# Reshaping a nanobody against ImuA

Here is our target, protein ImuA from Rhodobacterales, or possibly one domain of it: MLELWPDVYLTLGRVHEACGPSRRSLAIMIAQKTQGPIFWIVPQWGTDYLHADGMISFINPGRLTFLSPKRAEDILWCVEEVLRSGAVPLVVVDLPSLPALTPIRRLHLAAETGMSDGTSRPLGLLLTPGDGGAPGVESRWQLTASHQGPNNSWQLERIRSRTDAPRSWQLSLNPSGYELRPFRKGSKLYSGE

And here is our starting nanobody: QVQLQESGGGLVQAGGSLRLSCAASRSLSKNVINNWYRQPPGMQRELVATIFPLGATVYADSVKGRFTISRDRARNTVYLQMNSLKPEDTGVYYCNALVSRRGSNAFYEYWGQGTQVTVSS

Modelled complex:
Amino acid sequence: MLELWPDVYLTLGRVHEACGPSRRSLAIMIAQKTQGPIFWIVPQWGTDYLHADGMISFINPGRLTFLSPKRAEDILWCVEEVLRSGAVPLVVVDLPSLPALTPIRRLHLAAETGMSDGTSRPLGLLLTPGDGGAPGVESRWQLTASHQGPNNSWQLERIRSRTDAPRSWQLSLNPSGYELRPFRKGSKLYSGE
Amino acid sequence: QVQLQESGGGLVQAGGSLRLSCAASRSLSKNVINNWYRQPPGMQRELVATIFPLGATVYADSVKGRFTISRDRARNTVYLQMNSLKPEDTGVYYCNALVSRRGSNAFYEYWGQGTQVTVSS
């Protein structure tokens, strides 16, 4: 398990999804909790989104290797090869659309191969548009800028997990670090009369 | 410690060819990922080619079809064959190796010192 914050974990050696407008910031926050090289697989225009989000400065640039395959089919293939190697603790892929189930199953199999000695536990992170929905991911997380807080505040939501119930938090970045508070969880029924 | 040493750089006319070599001071793990990067004059370093542990390769669009990365594990050497060279290929070329140590959760990254490639028109 990779612990991001109290009660917020990612199962290592698995593929997870980050969605929402601040998903690239969440990817950087996750990367800050890892050590070693990072592969970041993007469309040719994807690095502009990362700079616009402003979080790239929180990661030592020496950790980052960017791959920008020309063809969309090569994007997930690169993730698969990185995971299979076991030599890279974190691979992030910025996807323009939701992937199909079969490629995601291959990513999990590749991660299992990368763990073959029980020493390497590579982590895969898919960045997907909108509210996400990549089939077969271990967990799905959404990050959105908070309208209720000061600058550097977000709402973090665990939308889906194989092991844990959905939950929300308010996340703030202070000079002393990240502060995570439980968001008042309500399954409010919409008036859909 | 592992040291990487590039060789094979130099001055070549446009349309020509060069073969870069990257020799490791000792054998690396079979799970090694090898990369070639280049830094054009006054620009940031950019990835040129990657070879994965089972031999699959990925190339930057700007070099695809002209450059070939290969690896000779018996000689602890990675190569970059550069054909149909253009002035835009001018820069310092660096080799890189990424490896995890079996029996520990340690990840290692090794860099060469670089070799200059200059393509004249």
């Amino acid at each position: 398990m990779l612990e991001l914050w109290p009660d917020v974990y990612l199962t290592l050696g698995r593929v997870h999804e980050a969605c929402g407008p601040s998903r690239r910031s969440l990817a950087i926050m996750i990367a800050q909790k890892t050590q070693g090289p990072i592969f970041w697989i993007v469309p040719q225009w994807g690095t502009d989104y990362l700079h616009a989000d402003g979080m790239i400065s929180f990661i030592n640039p020496g950790r980052l290797t960017f791959l920008s395959p020309k063809r969309a089919e090569d994007i997930l293939w690169c993730v698969e090869e990185v995971l299979r190697s076991g030599a890279v603790p974190l691979v992030v892929v910025d996807l323009p659309s939701l992937p199909a189930l079969t490629p995601i199953r291959r990513l999990h199999l590749a991660a299992e191969t990368g763990m073959s000695d029980g020493t390497s536990r590579p982590l895969g992170l898919l960045l997907t548009p909108g509210d996400g929905g990549a089939p077969g991911v271990e967990s799905r997380w959404q990050l959105t800028a908070s309208h209720q807080g000061p600058n550097n505040s977000w709402q973090l939501e665990r939308i889906r997990s194989r092991t844990d119930a959905p939950r929300s938090w308010q996340l703030s970045l202070n000079p002393s670090g990240y502060e995570l508070r439980p968001f008042r969880k309500g399954s409010k029924l919409y008036s859909g009369e | 410690q592992v040291q990487l040493q590039e060789s094979g750089g130099g001055l070549v006319q446009a349309g020509g060819s060069l073969r870069l070599s990257c020799a490791a001071s000792r054998s690396l793990s079979k799970n090694v990922i090898n990369n070639w990067y280049r830094q054009p004059p006054g620009m940031q370093r950019e990835l040129v080619a990657t070879i994965f542990p089972l031999g699959a390769t990925v190339y930057a669009d700007s070099v695809k079809g002209r450059f070939t990365i290969s690896r000779d594990r018996a000689r602890n050497t990675v190569y970059l064959q550069m054909n149909s060279l253009k002035p835009e290929d001018t820069g310092v070329y660096y080799c890189n190796a990424l490896v995890s140590r079996r029996g520990s959760n340690a990840f290692y990254e090794y860099w060469g010192q670089g070799t200059q490639v200059t393509v004249s028109s």

We number sequentially along each chain, without an antibody numbering scheme. Every structure and binding effect we discuss is inferred by computation, and none has been observed.

Let's look at the site. The binder's CDR2 lies against a target helix bearing W77, E81, V82 and S85. Its CDR3 covers target P37, F39 and the loop from G86 to P89, with target D117, T119 and S120 nearby. CDR1 reaches target S85 and A87, while the framework meets target Q44, T65 and L67.

A script chooses the replacements, all in the binder. Each variant is built on, and compared with, the best design so far, which we call the template.

## N to P at position 35, F to I at position 52

Our first entry is a large predicted regression from the template. Binder N35 only grazes target F39, while F52 in CDR2 rests on target E81 and V82. Proline may disturb the binder's strand, and isoleucine lacks the flat ring, but the variant has no reliable pose and we cannot separate the two effects.

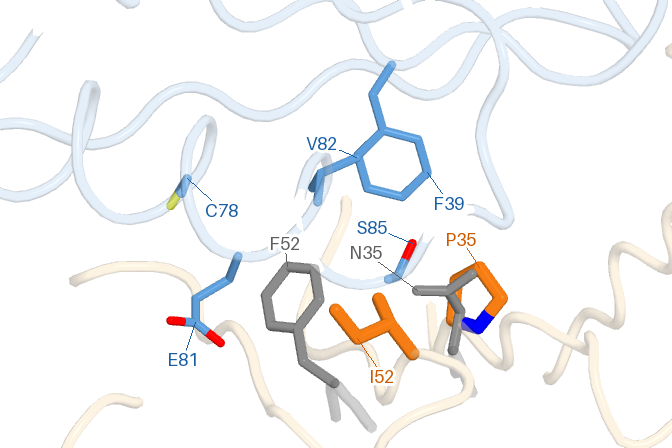
F to I at position 52 and N to P at position 35 near target F39, E81 and V82, with old side chains gray, new ones orange and target residues blue. These views use one predicted model apiece and draw its polar contacts as dashes; a bond that most other predictions lack is treated as absent in the text.

## N to S at position 31, G to E at position 103

For binding to the target, this pair is predicted to be detrimental. N31 in CDR1 brushes target S85 and A87, and G103 in CDR3 brushes target T119. The variant cannot be placed with confidence, and such faint starting contacts explain little.

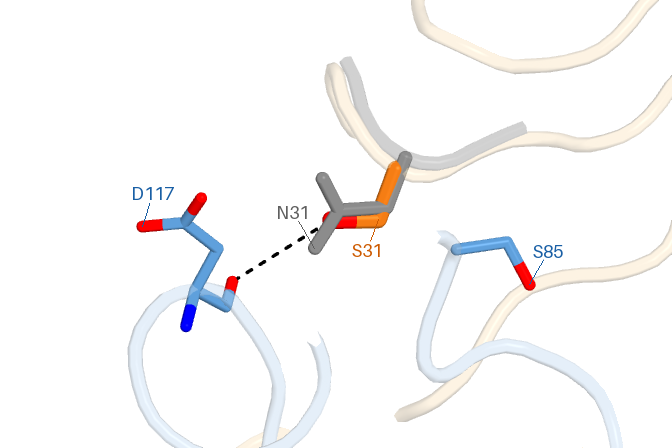
N to S at position 31, with target S85 and D117.

## F to Y at position 107

Against the target, this replacement makes for a worse binder in the prediction. F107 in CDR3 lies on target A87, V88 and P89. Tyrosine leaves V88, picks up target P37 and S120, and hydrogen-bonds to S120. Perhaps the hydroxyl seats the ring less comfortably on this nonpolar patch. Notice that a new hydrogen bond guarantees nothing.

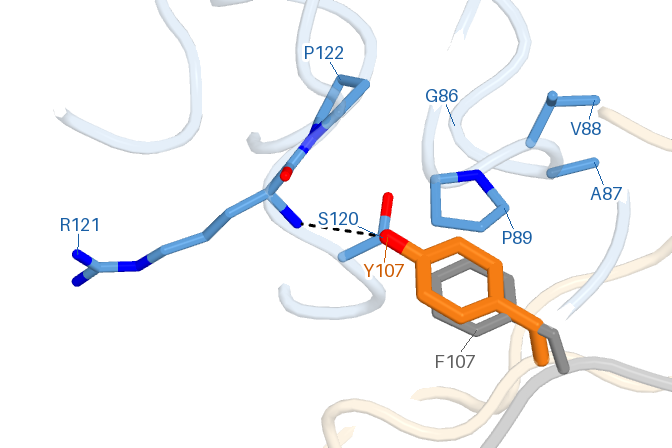
F to Y at position 107, with target A87, V88, P89 and S120.

## N to D at position 31

This entry falls far below the template in predicted binding. Binder N31 hardly meets target S85 and A87, yet aspartate leaves us without a trustworthy pose. It keeps the shape but trades a hydrogen-bond donor for negative charge, which may sit badly near target D117.

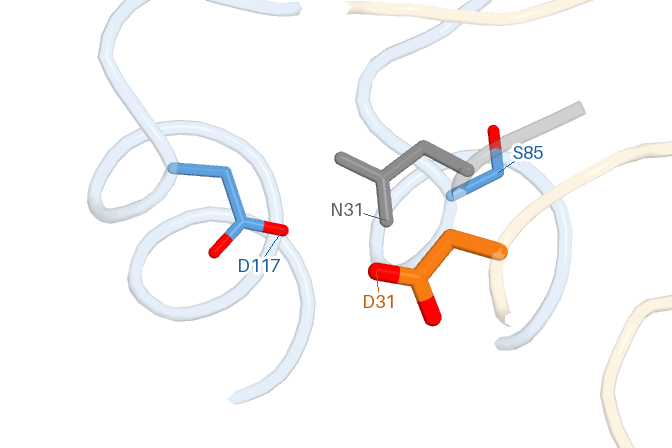
N to D at position 31, with target S85 and D117.

## V to Y at position 58

For binding, tyrosine here is predicted to be strongly beneficial. V58 in CDR2 leans on target W77. The longer tyrosine instead lies against target L67, S68 and P69 and hydrogen-bonds to the backbone of S68. It probably helps by both covering nonpolar surface and satisfying a backbone group. This variant becomes the template.

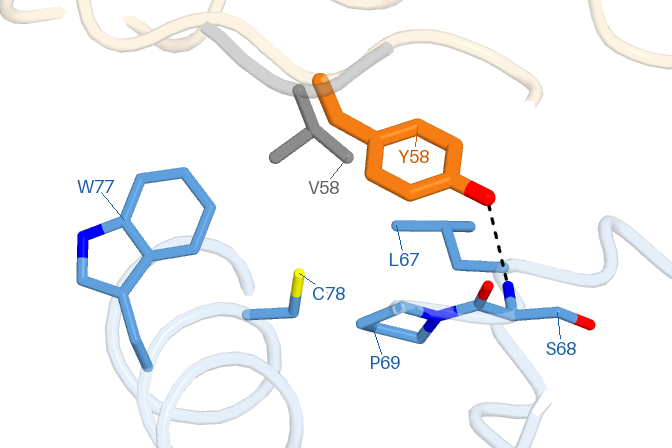
V to Y at position 58, with target L67, S68, P69 and W77.

## G to S at position 103, F to M at position 107

Against the target, these replacements make for a much worse modelled binder. In our new template, G103 forms a backbone-to-backbone hydrogen bond with target G118, whereas serine holds no lasting contact. Methionine keeps the partners of F107: target A87, V88, P89 and S120. Binder N105 also loses its bond to the backbone of target R121, and I33 leaves target A87. The loop may need glycine's flexibility, though methionine could share the blame.

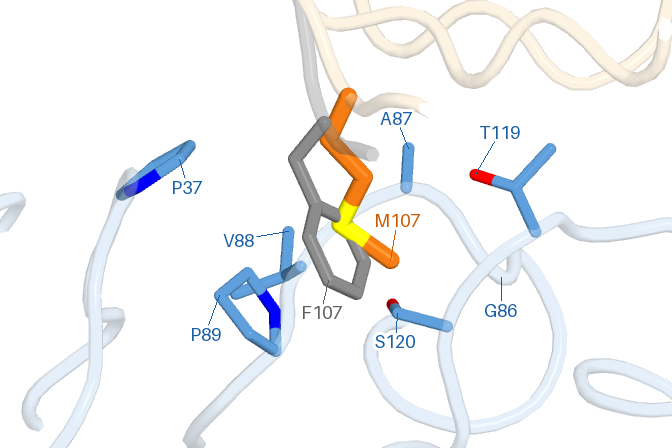
F to M at position 107, with target A87, V88, P89 and S120.

## A to R at position 56, L to I at position 98

Here the entry is a predicted improvement on the template. In CDR2, arginine keeps alanine's contact with target W77 and extends to the acidic E81. In CDR3, isoleucine keeps leucine's hold on target P37 and F39 and adds A87.

The neighbours shift too. Binder N31 gains a hydrogen bond to the backbone of target S85, I33 moves from target A87 to F39, and F107 reaches target P37, although binder L47 and N105 lose contacts. A snugger nonpolar cluster may contribute, but we cannot divide the credit. Both replacements go forward.

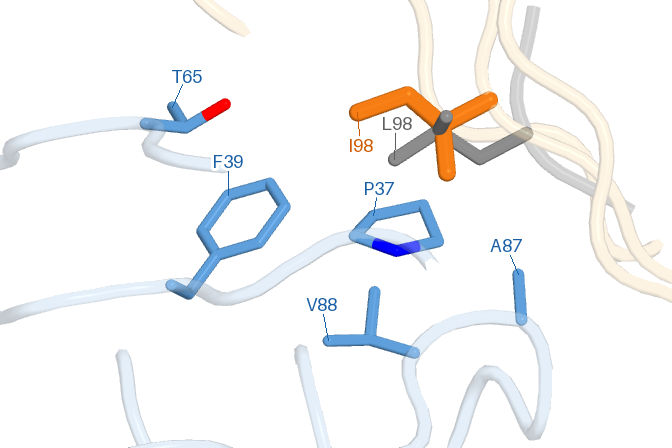
L to I at position 98, with target P37, F39 and A87.

## I to F at position 98

For binding, this replacement is predicted to be about neutral. Phenylalanine still covers target P37 and F39, exchanging A87 for V88. Binder Y37 and L47 now pack against target T65, while the contacts just gained by N31, I33 and F107 disappear. Gains and losses seem to cancel, and we keep isoleucine.

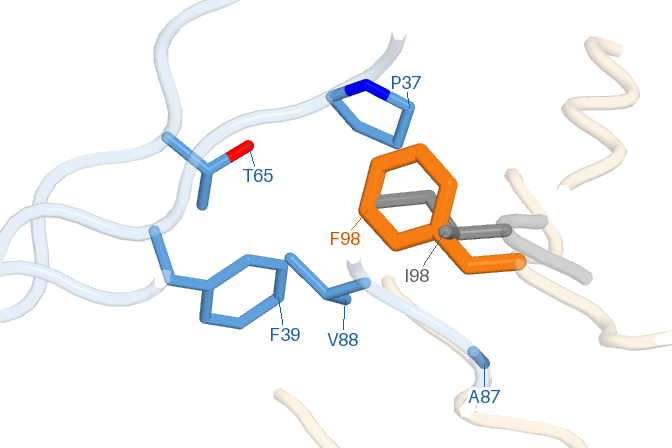
I to F at position 98, with target P37, F39, A87 and V88.

## L to R at position 54, S to K at position 100

Against the target, this pair makes for a better predicted binder. L54 in CDR2 scarcely reaches target R84. Arginine packs against it, despite their like charges, and forms a salt bridge with target E81. S100 in CDR3 touches target T119 and bonds to the backbone of target G86. Lysine instead lies along target A87, hydrogen-bonds to T119 and forms a salt bridge with target D117. Each new positive charge finds an acidic partner, which plausibly explains the gain. Both join the template.

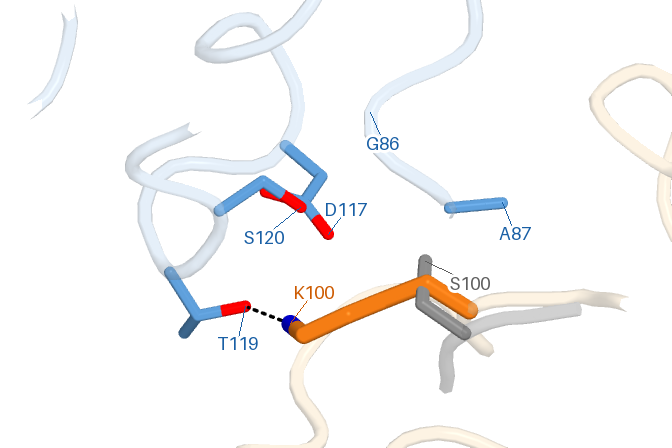
S to K at position 100, with target G86, A87, D117 and T119.

## V to F at position 99, K to P at position 100

This entry is a predicted step back from the template. Binder position 99 only skims target A87 with either residue. Proline at 100 rests on target G86 and A87 but gives up lysine's bonds to D117 and T119, and binder N31 loses its bond to target S85. Those polar losses are a likely cause.

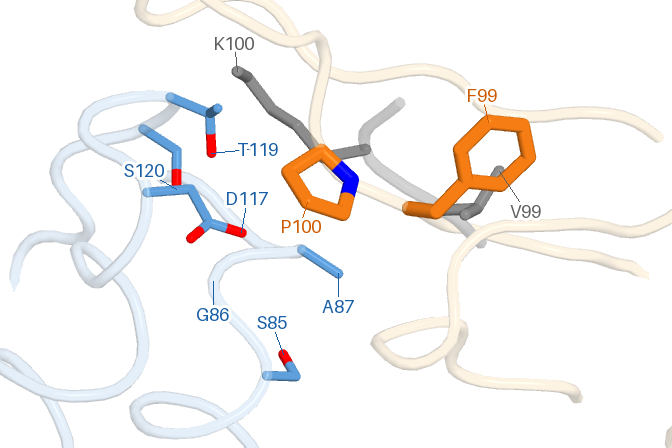
K to P at position 100 and V to F at position 99, with target G86, A87, D117 and T119.

## F to Y at position 52, K to Y at position 100

For binding, these tyrosines are predicted to be strongly detrimental. Binder F52 now nestles among target W77, E81 and V82, where a hydroxyl may be hard to accommodate. Tyrosine at 100 removes the charge that pairs with target D117. No dependable pose emerges, so both explanations are tentative.

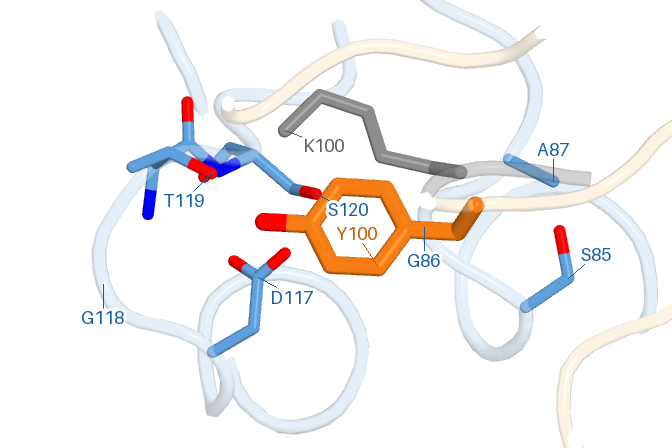
K to Y at position 100 near target A87, D117 and T119, with the variant laid onto the earlier design's pose.

## R to T at position 54, K to A at position 100

Against the target, this combination makes for a worse computed binder. Threonine still touches and hydrogen-bonds to target E81, but carries no charge. Alanine falls short of target D117 and merely brushes G86, A87 and S120. Both salt bridges are gone, and a new contact between binder F107 and target S120 apparently cannot compensate.

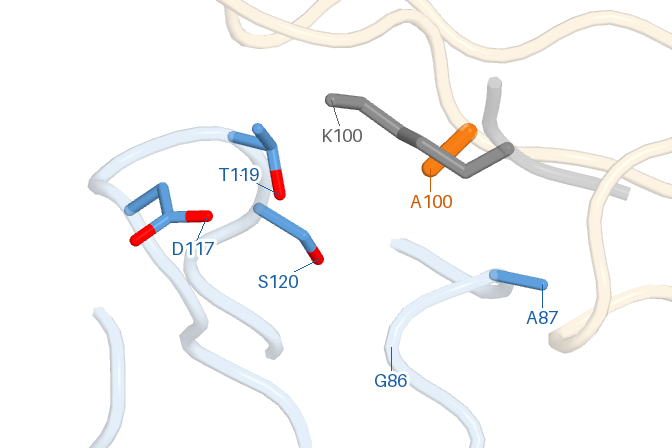
K to A at position 100, with target A87, D117, T119 and S120.

## R to S at position 54, K to A at position 100

As an entry against the template, this pair is a predicted regression. Serine also hydrogen-bonds to target E81, alanine again makes only glancing contacts, and binder N31 loses its bond to target S85. We see the same pattern twice, though we cannot tell which salt bridge matters more.

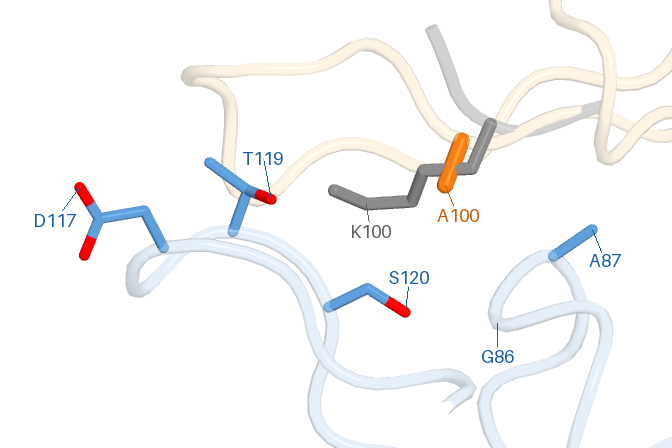
K to A at position 100, with target G86, A87, D117 and T119.

## F to N at position 52

For binding, asparagine here is predicted to be very detrimental. The ring's contacts with target W77, E81 and V82 vanish, and the nanobody adopts a different pose in which N52 just grazes target G54. This replacement comes alone, so it is our clearest hint that F52 anchors the binder on the helix.

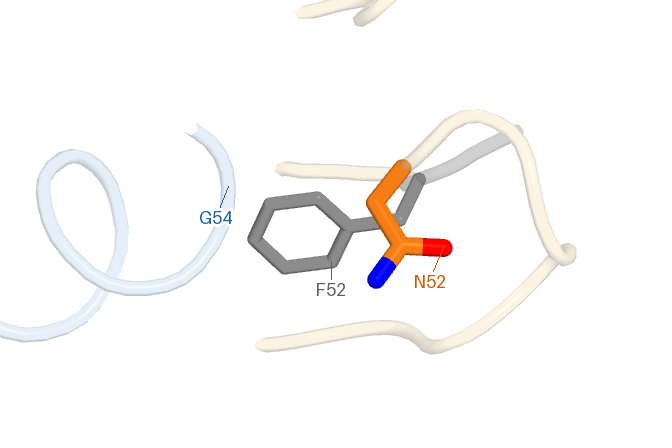
F to N at position 52 near target G54, with the old binder laid onto the new pose.

## Y to G at position 58, F to Y at position 107

Against the target, these replacements make for a far worse predicted binder, with no reliable pose. Glycine removes the side chain that covers target L67, S68 and P69. Tyrosine at 107 puts a hydroxyl by target P37, A87, V88 and P89. Our earlier single replacements suggest that both contribute.

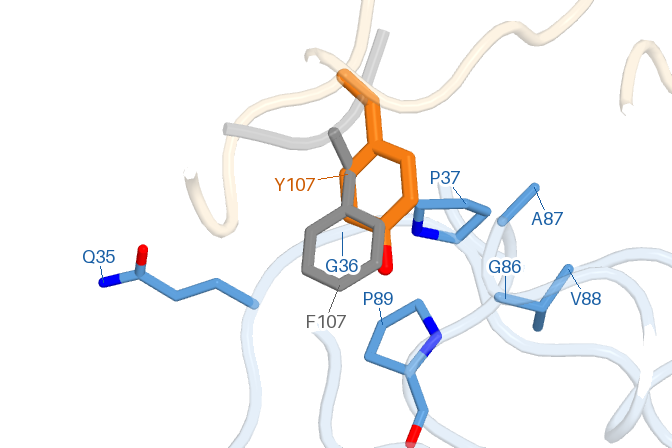
F to Y at position 107, with target P37, A87, V88 and P89.

## N to T at position 31, R to L at position 56

This entry ranks below the template in predicted binding. Threonine loses asparagine's hydrogen bond to the backbone of target S85 and only brushes that residue. Leucine keeps arginine's contact with target W77 and touches E81, while binder F52 shifts from target W77 to F39. The lost bond, lost charge or altered packing could each be responsible.

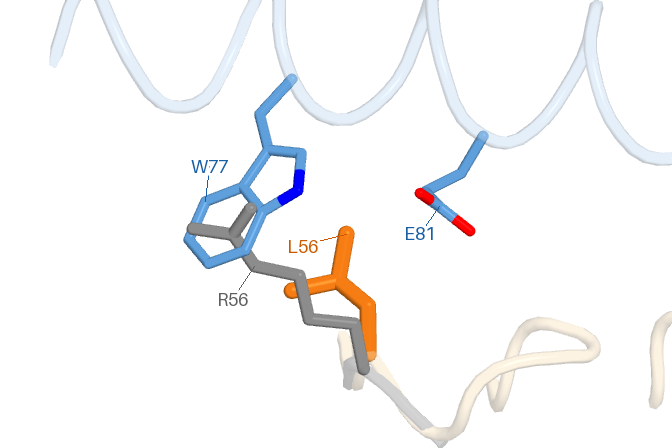
R to L at position 56, with target W77 and E81.

## F to P at position 107

For binding, proline here is predicted to be roughly neutral. It keeps target P37, A87 and P89 and lets go of V88. Binder N31, D61 and K100 lose hydrogen bonds, but K100 finds the backbone of target G114 and L47 regains target T65. So an aromatic ring seems dispensable here, and the contacts don't fully explain why tyrosine fares worse. We keep phenylalanine.

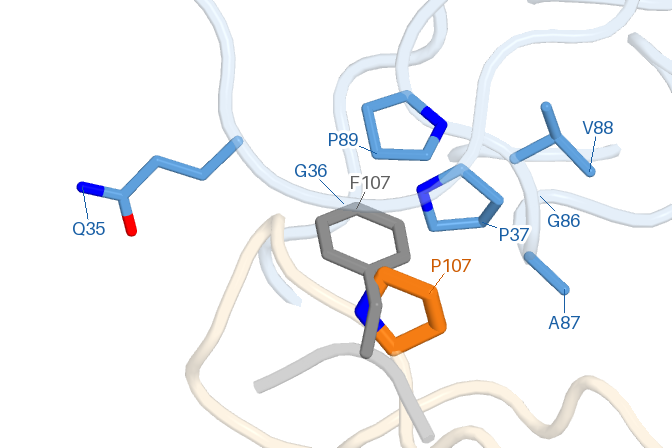
F to P at position 107, with target P37, A87, V88 and P89.

## R to Q at position 56, I to L at position 98

Against the target, this pair makes for a weaker modelled binder. Glutamine still lies on target W77, without arginine's charge. Leucine keeps target P37 and F39 but loses A87. Binder N31 loses its bond to target S85, I33 leaves target F39, and K100 trades its bond to target T119 for one to G114. Phenylalanine at 98 gives up similar contacts with no net cost, so we cannot simply blame leucine.

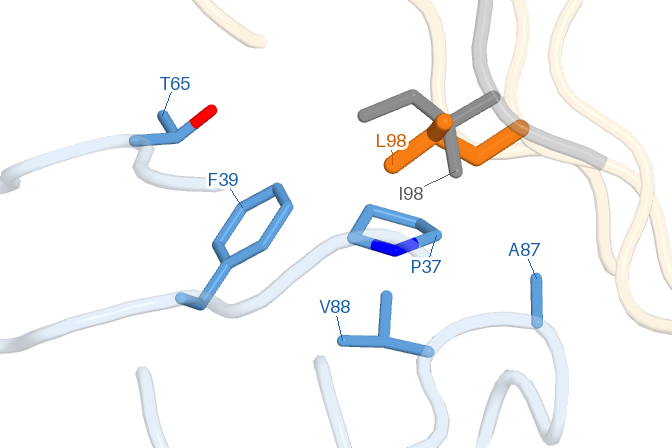
I to L at position 98, with target P37, F39 and A87.

## The final design

Our best design carries R54, R56, Y58, I98 and K100. It is predicted to bind far better than the start, with a confidently modelled interface.

Here is its sequence: QVQLQESGGGLVQAGGSLRLSCAASRSLSKNVINNWYRQPPGMQRELVATIFPRGRTYYADSVKGRFTISRDRARNTVYLQMNSLKPEDTGVYYCNAIVKRRGSNAFYEYWGQGTQVTVSS

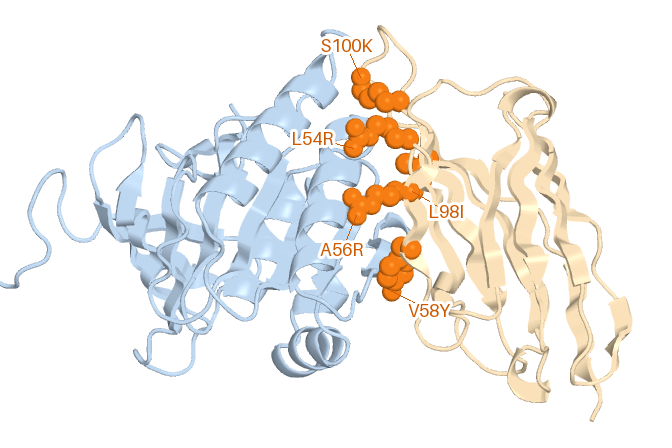
The whole final complex, with the target pale blue, the binder pale orange and the side chains that differ from the start as orange spheres.

## What this target wants

The predictions favor two aromatic anchors in the binder's CDR2: F52 against target W77, E81 and V82, and Y58 along target L67 to P69, with a hydrogen bond to the backbone. They favor nonpolar side chains over target P37, F39 and A87 to P89, with isoleucine or phenylalanine at binder position 98 and phenylalanine or proline at 107.

They also favor long, positive side chains: binder R54 facing target E81, K100 facing target D117, and R56 on target W77. That evidence comes entirely from paired replacements, so each individual share is uncertain.

Finally, they favor keeping binder N31, which bonds to the backbone of target S85, and, more tentatively, G103. The clearest things to avoid are aspartate at 31, asparagine in place of the ring at 52 and tyrosine at 107, along with giving up both salt bridges from 54 and 100.